# Mutating a nanobody against a RelE/ParE family toxin

The target was a type II toxin-antitoxin system RelE/ParE family toxin from Bacteroidota.

Target sequence: MADYAFLFVPIAANEYEEAFRWYEEKSVIAADGFIVAVQEAVNAVCTHPERYRNTYKNLRELTLKKYPFNLIYYIDELNKLIIIVSIYHHKRNPRRKYTKKR

Starting nanobody, numbered sequentially: QVQLVESGGGSVQAGGSLRLSCAASGYLQSFNAMAWFRQAPGKGDERVAVIRILTRRTNYADSVKGRFTISQDNAKNTVYLQMNSLKPEDTALYYCASTNSPNGDFSNGNWGQGTQVTVSS

Modelled complex:
Amino acid sequence: MADYAFLFVPIAANEYEEAFRWYEEKSVIAADGFIVAVQEAVNAVCTHPERYRNTYKNLRELTLKKYPFNLIYYIDELNKLIIIVSIYHHKRNPRRKYTKKR
Amino acid sequence: QVQLVESGGGSVQAGGSLRLSCAASGYLQSFNAMAWFRQAPGKGDERVAVIRILTRRTNYADSVKGRFTISQDNAKNTVYLQMNSLKPEDTALYYCASTNSPNGDFSNGNWGQGTQVTVSS
């Protein structure tokens, strides 16, 4: 019936804003497309929380369309929340996306 | 159920300034966007300013560009509208709204009850 709600933790919100600003300085069209890609990914995980791969402990991830980033999240079943913990660029060290201080 | 509570309204002479606040009962980072709307007597709603919470990208109605600034404070879960160079035509009930819609549509979002702004000549 109801979709899950989402919540970006502070680190993930900062990563999203930083990536957006980087694209914005290069191209307004690219920045707009990045917003759409993130919003589509968030909507997808809020609609089908368990569809995407479990890659580390209780974390799941999916790749954004057309952009070299992954959305990393976990599911808070009790509160019906998707907790987004990172928007992570493909070329960064994979271990760092799980070890950031909160 | 997120609640939105506006404050900061009042009366001011033309040319003056006011700062409106919209306090959310939940985290701002759970919304795609928030906006300020206004309704003057005998007129429909006007969307005055929009902020995309996660990117901080802003948008303004032409009638307020250069005079009004929307901003956010995530620690206080509050969005602001700084209104400068106020004109009598800015007189209206101002209220905030939030939306989780991917399209940025506020129709089914959360709405506050509003705070009155009156600008006298």
């Amino acid at each position: 019936m109801a979709d899950y709600a989402f919540l970006f933790v502070p680190i993930a919100a900062n990563e999203y804003e930083e990536a957006f600003r980087w694209y914005e300085e290069k191209s307004v069209i690219a920045a707009d497309g990045f917003i759409v890609a993130v919003q589509e990914a968030v909507n997808a995980v809020c609609t089908h929380p368990e569809r995407y791969r479990n890659t580390y402990k209780n974390l799941r991830e999916l790749t954004l369309k057309k952009y070299p980033f992954n959305l990393i999240y976990y599911i808070d079943e009790l509160n019906k929340l998707i907790i987004i913990v990172s928007i992570y660029h493909h070329k960064r060290n994979p271990r760092r996306k799980y070890t950031k201080k909160r | 159920q997120v609640q939105l509570v506006e404050s900061g309204g009042g009366s001011v002479q033309a040319g003056g300034s006011l700062r409106l606040s919209c306090a959310a009962s939940g985290y701002l980072q759970s919304f795609n966007a928030m906006a300020w709307f206004r309704q003057a007597p005998g007129k429909g709603d006007e969307r005055v300013a929009v902020i995309r919470i996660l990117t901080r990208r802003t948008n303004y109605a032409d009638s307020v560009k250069g005079r009004f600034t929307i901003s956010q404070d995530n620690a206080k879960n509050t969005v602001y509208l700084q209104m400068n160079s106020l004109k009598p035509e800015d007189t209206a009930l101002y209220y905030c709204a939030s939306t989780n819609s991917p399209n940025g549509d506020f129709s089914n979002g959360n709405w506050g009850q509003g705070t009155q702004v009156t600008v006298s000549s």

All structures, and all verdicts on whether binding rose, fell or held, were computed rather than measured.

## S30D

The first variant replaced the binder's Ser30, a CDR1 residue that grazed target Phe6 and Leu7. Here S30D lowered predicted binding. No reliable pose emerged, though a charge may be poorly suited to these nonpolar neighbours.

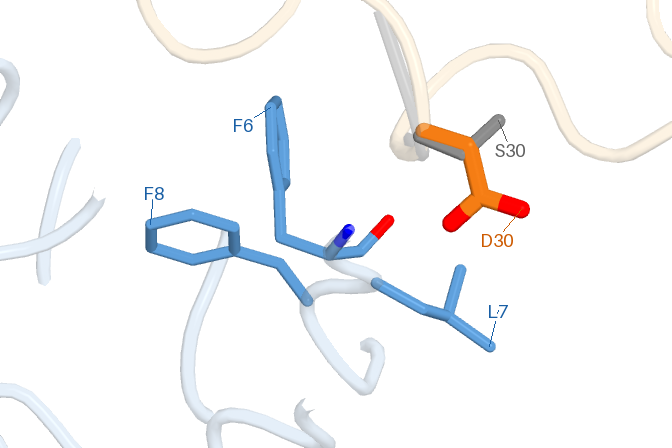
S30D laid onto the starting pose, with the old side chain gray, the new one orange and target Phe6, Leu7 and Phe8 blue. Only one of the repeated predictions is pictured each time, with dashes for its possible hydrogen bonds; the text goes by what most predictions agree on, which may be fewer bonds.

## T55Q

In CDR2, Thr55 rested against target Tyr16, Phe20 and Ile35, its backbone hydrogen-bonded to Arg21. Following T55Q, the target was expected to be bound about as well as by the starting design, which stayed in place. Gln55 hydrogen-bonded to target Tyr16 and contacts shifted elsewhere, with no clear net benefit.

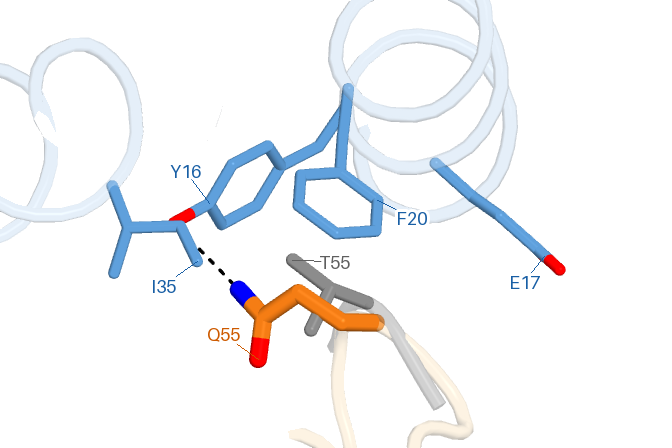
T55Q beside target Tyr16, Glu17, Phe20 and Ile35.

## L54F

Leu54 in CDR2 lay against target Phe8 and Tyr16. Against the starting design, L54F won on predicted binding by a wide margin and was carried forward. Phe54 kept those partners and also reached target Phe6 and Ala13, suggesting that a larger, flat ring filled this aromatic patch better. The binder's Pro102 also switched from target Asn43 to Gln39.

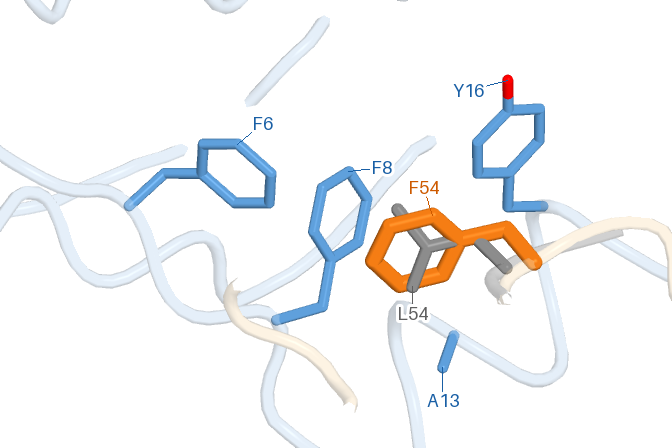
L54F among target Phe6, Phe8, Ala13 and Tyr16.

## S101D

Ser101 in CDR3 made no lasting contact with the target. Here S101D kept modelled binding about steady and was not adopted. Aspartate found no stable partner either, which probably explains why its charge mattered little.

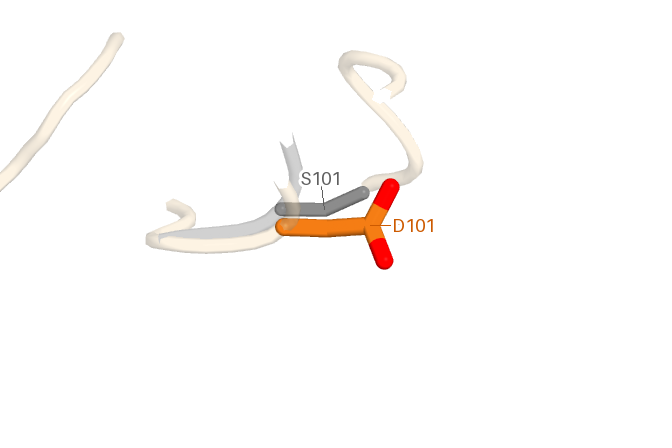
S101D, with no target residue near enough to draw.

## F54M

The binder's Phe54 nestled among target Phe6, Phe8, Ala13 and Tyr16. Following F54M, the target was predicted to be bound far worse than by the best design so far. Met54 no longer reached target Phe6, and binder Pro102 left target Gln39. A flexible nonpolar chain apparently could not replace the ring's broad face.

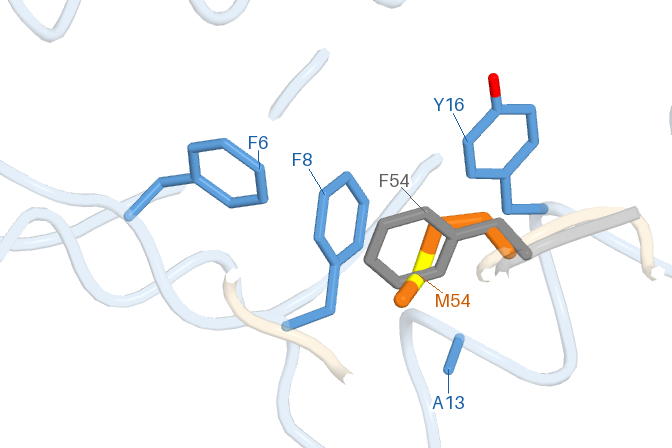
F54M with target Phe6, Phe8, Ala13 and Tyr16.

## S30Q + R57I

Binder Ser30 brushed target Phe6 and Leu7, while Arg57 in CDR2 lay on target Phe20 and formed salt bridges with Glu24 and Asp32. Against the best design so far, S30Q + R57I lost heavily on computed binding. The variant could not be placed reliably. Isoleucine cannot form salt bridges, but either mutation could have been responsible.

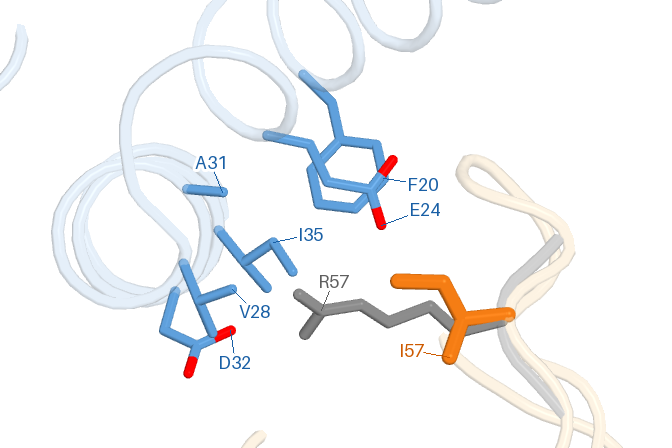
R57I laid onto the earlier pose, near target Phe20, Glu24 and Asp32.

## Y27L + T55L

Tyr27 in CDR1 touched target Leu7, and binder Thr55 contacted target Phe20, Ile35 and Arg21. Here Y27L + T55L sharply lowered predicted binding. With the pose uncertain, contacts could not show whether losing the aromatic ring or replacing the small polar threonine mattered more.

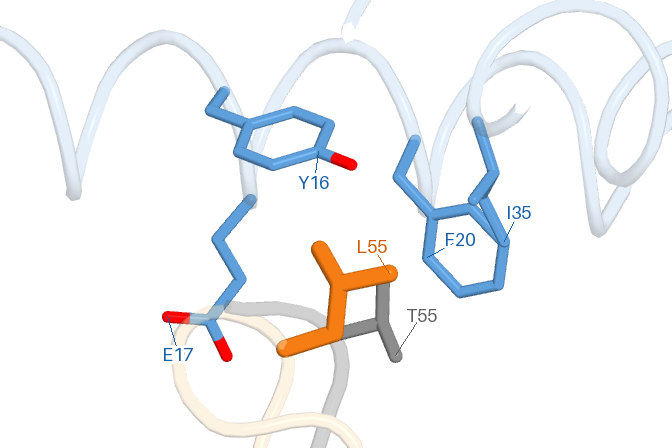
T55L beside target Tyr16, Glu17, Phe20 and Ile35.

## R57G

This mutation removed the side chain of binder Arg57, which met target Phe20, Glu24 and Asp32. Following R57G, the target was expected to be held far more weakly than by the best design so far. No dependable pose was found. Glycine offers neither charge nor side-chain packing, and may also have loosened the backbone.

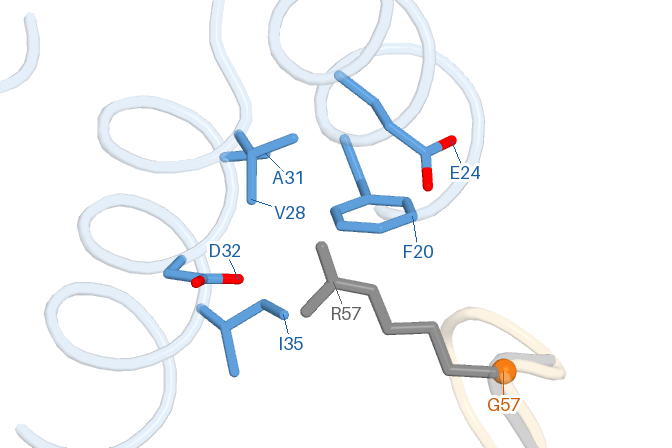
R57G laid onto the earlier pose, near target Phe20, Glu24 and Asp32.

## R56Q

In the best design so far, CDR2's Arg56 only skimmed target Glu17 and Arg21. Against that design, R56Q lost by a wide margin on modelled binding and gave no trustworthy pose. Such faint contacts do not explain the drop, although Arg56 had formed a salt bridge with target Glu17 in the starting design, so its charge may have mattered.

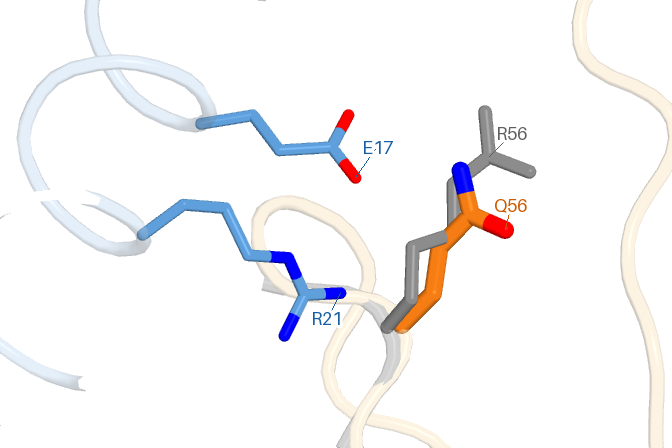
R56Q laid onto the earlier pose, beside target Glu17 and Arg21.

## T55Q alongside Phe54

With Phe54 in the binder, Thr55 still met target Phe20, Ile35 and Arg21, but no longer Tyr16. Here T55Q raised predicted binding and was kept. Gln55 preserved the existing contacts and hydrogen-bonded to target Tyr16. Binder Asn32 moved from target Phe6 to Gln39, which binder Pro102 released.

The same mutation had tied alongside Leu54. Perhaps the longer polar side chain now restored a missing contact with target Tyr16, whereas earlier it had only exchanged one kind of contact for another.

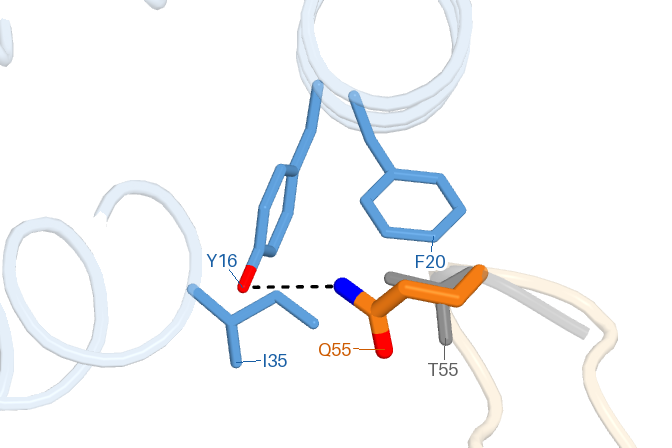
T55Q with target Tyr16, Phe20 and Ile35.

## F31G + R56P

Phe31 in CDR1 lightly touched target Phe6, and binder Arg56 now formed a salt bridge with target Glu17. Following F31G + R56P, computed binding was far weaker than for the best design so far. The pose shifted: Pro56 lay against target Phe20 and Ile35, the salt bridge vanished, and CDR1's hydrogen bonds to the target backbone were rearranged. Glycine frees a backbone and proline constrains it, so either could have reshaped its loop.

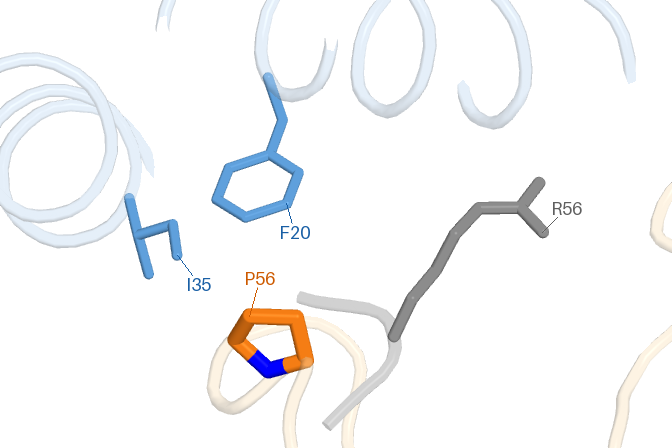
R56P near target Phe20 and Ile35, with the old binder laid onto the new pose.

## F54M alongside Gln55

Now next to Gln55, binder Phe54 still contacted target Phe6, Phe8, Ala13 and Tyr16. Against the best design so far, F54M lost badly on predicted binding. Methionine again missed target Phe6, supporting the idea that the ring's reach mattered with either neighbour.

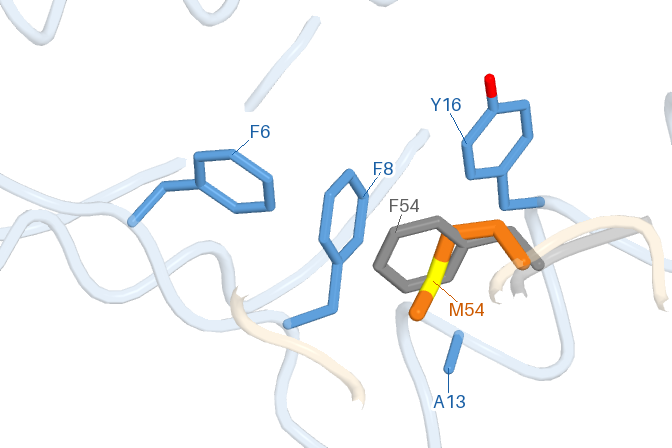
F54M among target Phe6, Phe8, Ala13 and Tyr16.

## Q29I + F31V

Gln29 in CDR1 shared a backbone hydrogen bond with target Phe8 and leaned on that residue and Ala13, while binder Phe31 grazed target Phe6. Here Q29I + F31V greatly lowered modelled binding and left the pose unresolved. Both new side chains branch near the backbone and might have disturbed its pairing with the target strand, but their effects were not separated.

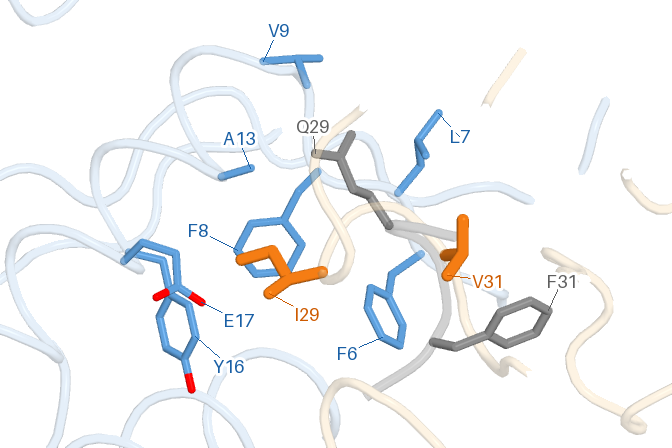
Q29I + F31V near target Phe6, Phe8 and Ala13.

## R57L

Binder Arg57 lay on target Phe20 and paired with Glu24. Following R57L, the target was predicted to be bound far less well than by the best design so far. There was no reliable pose to inspect, but the result suggested that nonpolar bulk could not stand in for arginine's reach and charge.

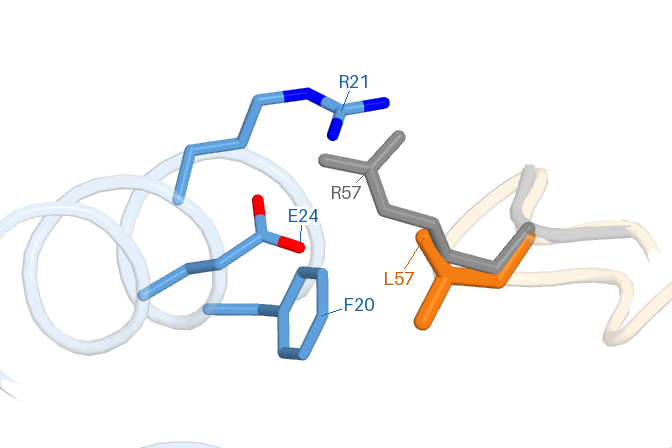
R57L laid onto the earlier pose, beside target Phe20, Arg21 and Glu24.

## Q29N + P102V

Binder Gln29 contacted target Phe8 and Ala13, while Pro102 in CDR3 scarcely reached target Gln39. Against the best design so far, Q29N + P102V won on predicted binding, and both mutations were carried forward. The shorter Asn29 gave up target Ala13, but kept the backbone pairing and packing with Phe8 and added a side-chain hydrogen bond to its backbone. Val102 settled against target Gln39. Either change, or both, could explain the gain.

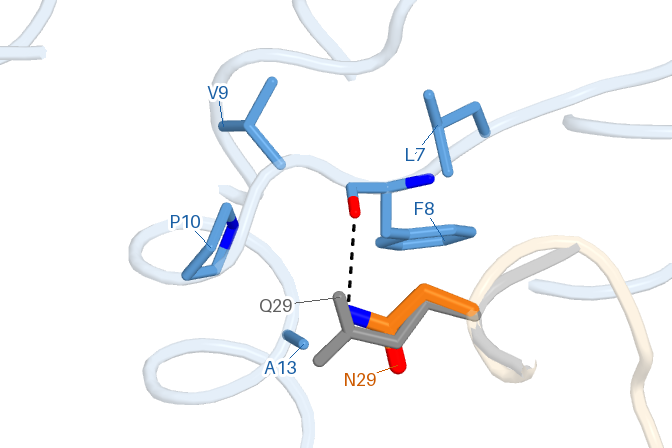
Q29N beside target Leu7, Phe8, Val9, Pro10 and Ala13.

## N29S + R57E

Binder Asn29 hydrogen-bonded to target Phe8, while binder Arg57 met target Phe20 and Glu24, close to the like-charged Arg21. Here N29S + R57E steeply lowered computed binding, with no dependable pose. Glutamate may have repelled target Glu24, and serine may have been too short to copy asparagine's hydrogen bond.

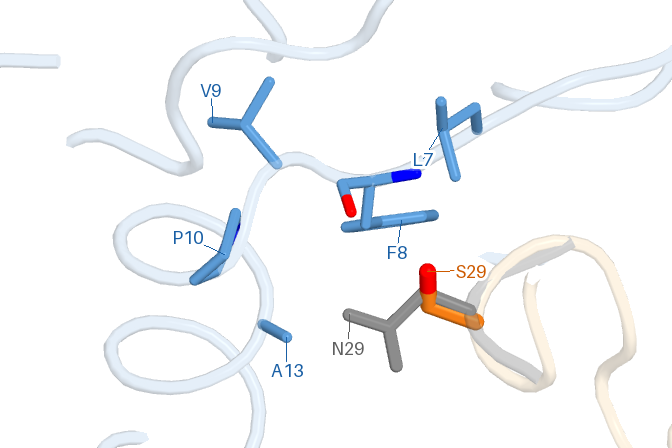
N29S laid onto the earlier pose, near target Leu7, Phe8 and Val9.

## N29L

The amide of binder Asn29 hydrogen-bonded to the backbone of target Phe8. Following N29L, the target was expected to be bound far worse than by the best design so far. The pose was uncertain. Leucine is similar in size but has no polar group, so losing that bond was a plausible cause.

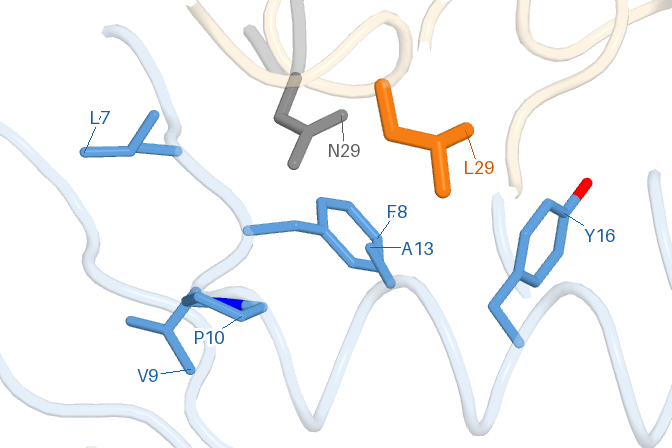
N29L near target Phe8, Ala13 and Tyr16.

## R57Q

Binder Arg57 rested on target Phe20 and formed a salt bridge with Glu24. Against the best design so far, R57Q lost heavily on predicted binding. Gln57 made no persistent contact with the target, suggesting that a shorter, neutral side chain was not enough, even a polar one.

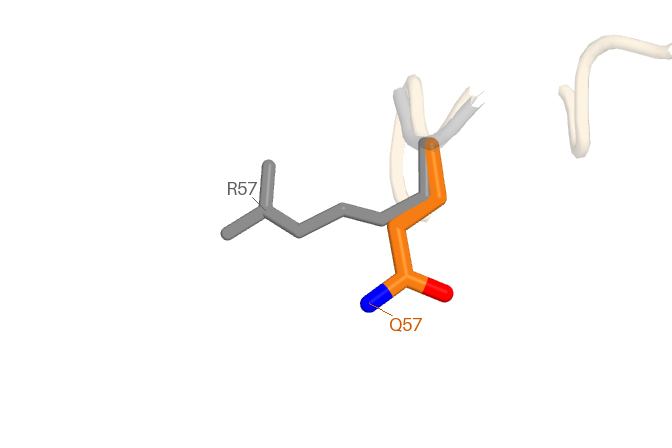
R57Q with the old binder laid onto the new pose and no target residue near enough to draw.

## L54F + T55Q + Q29N + P102V

The best design overall combined these mutations. It had a confidently modelled interface and was predicted to bind far better than the starting nanobody.

Final sequence: QVQLVESGGGSVQAGGSLRLSCAASGYLNSFNAMAWFRQAPGKGDERVAVIRIFQRRTNYADSVKGRFTISQDNAKNTVYLQMNSLKPEDTALYYCASTNSVNGDFSNGNWGQGTQVTVSS

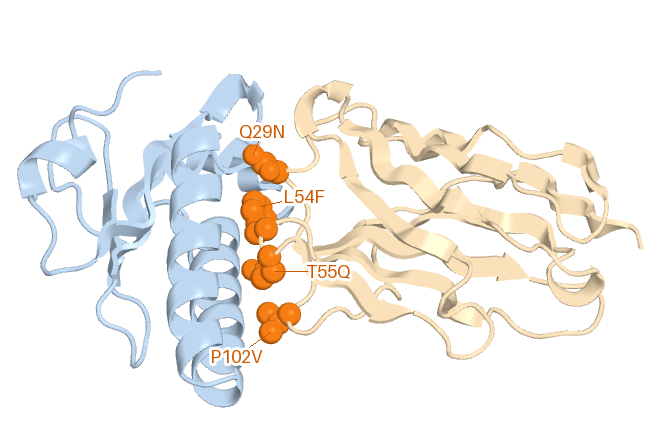
The final complex, with the target pale blue, the binder pale orange and the mutated side chains as orange spheres.

## What the predictions favor

In CDR2, the predictions favor an aromatic ring at position 54, against target Phe6, Phe8, Ala13 and Tyr16. With Phe54 present, they favor glutamine at 55, which can hydrogen-bond to target Tyr16 while lying on Phe20 and Ile35. They also favor keeping arginine at binder positions 56 and 57, facing target Glu17 and Glu24 respectively.

In CDR1, they favor hydrogen bonds to the target strand, from binder Asn29 to target Phe8 and from binder Ser30 to target Phe6. In CDR3, the small nonpolar Val102 suits target Gln39, though its benefit was seen only together with Asn29.

They argue against methionine at binder position 54, leucine at 29, aspartate at 30 and giving up either arginine. Mutations at 27 and 31 appeared only in losing pairs, so those positions remain unresolved, while aspartate at 101 made little predicted difference.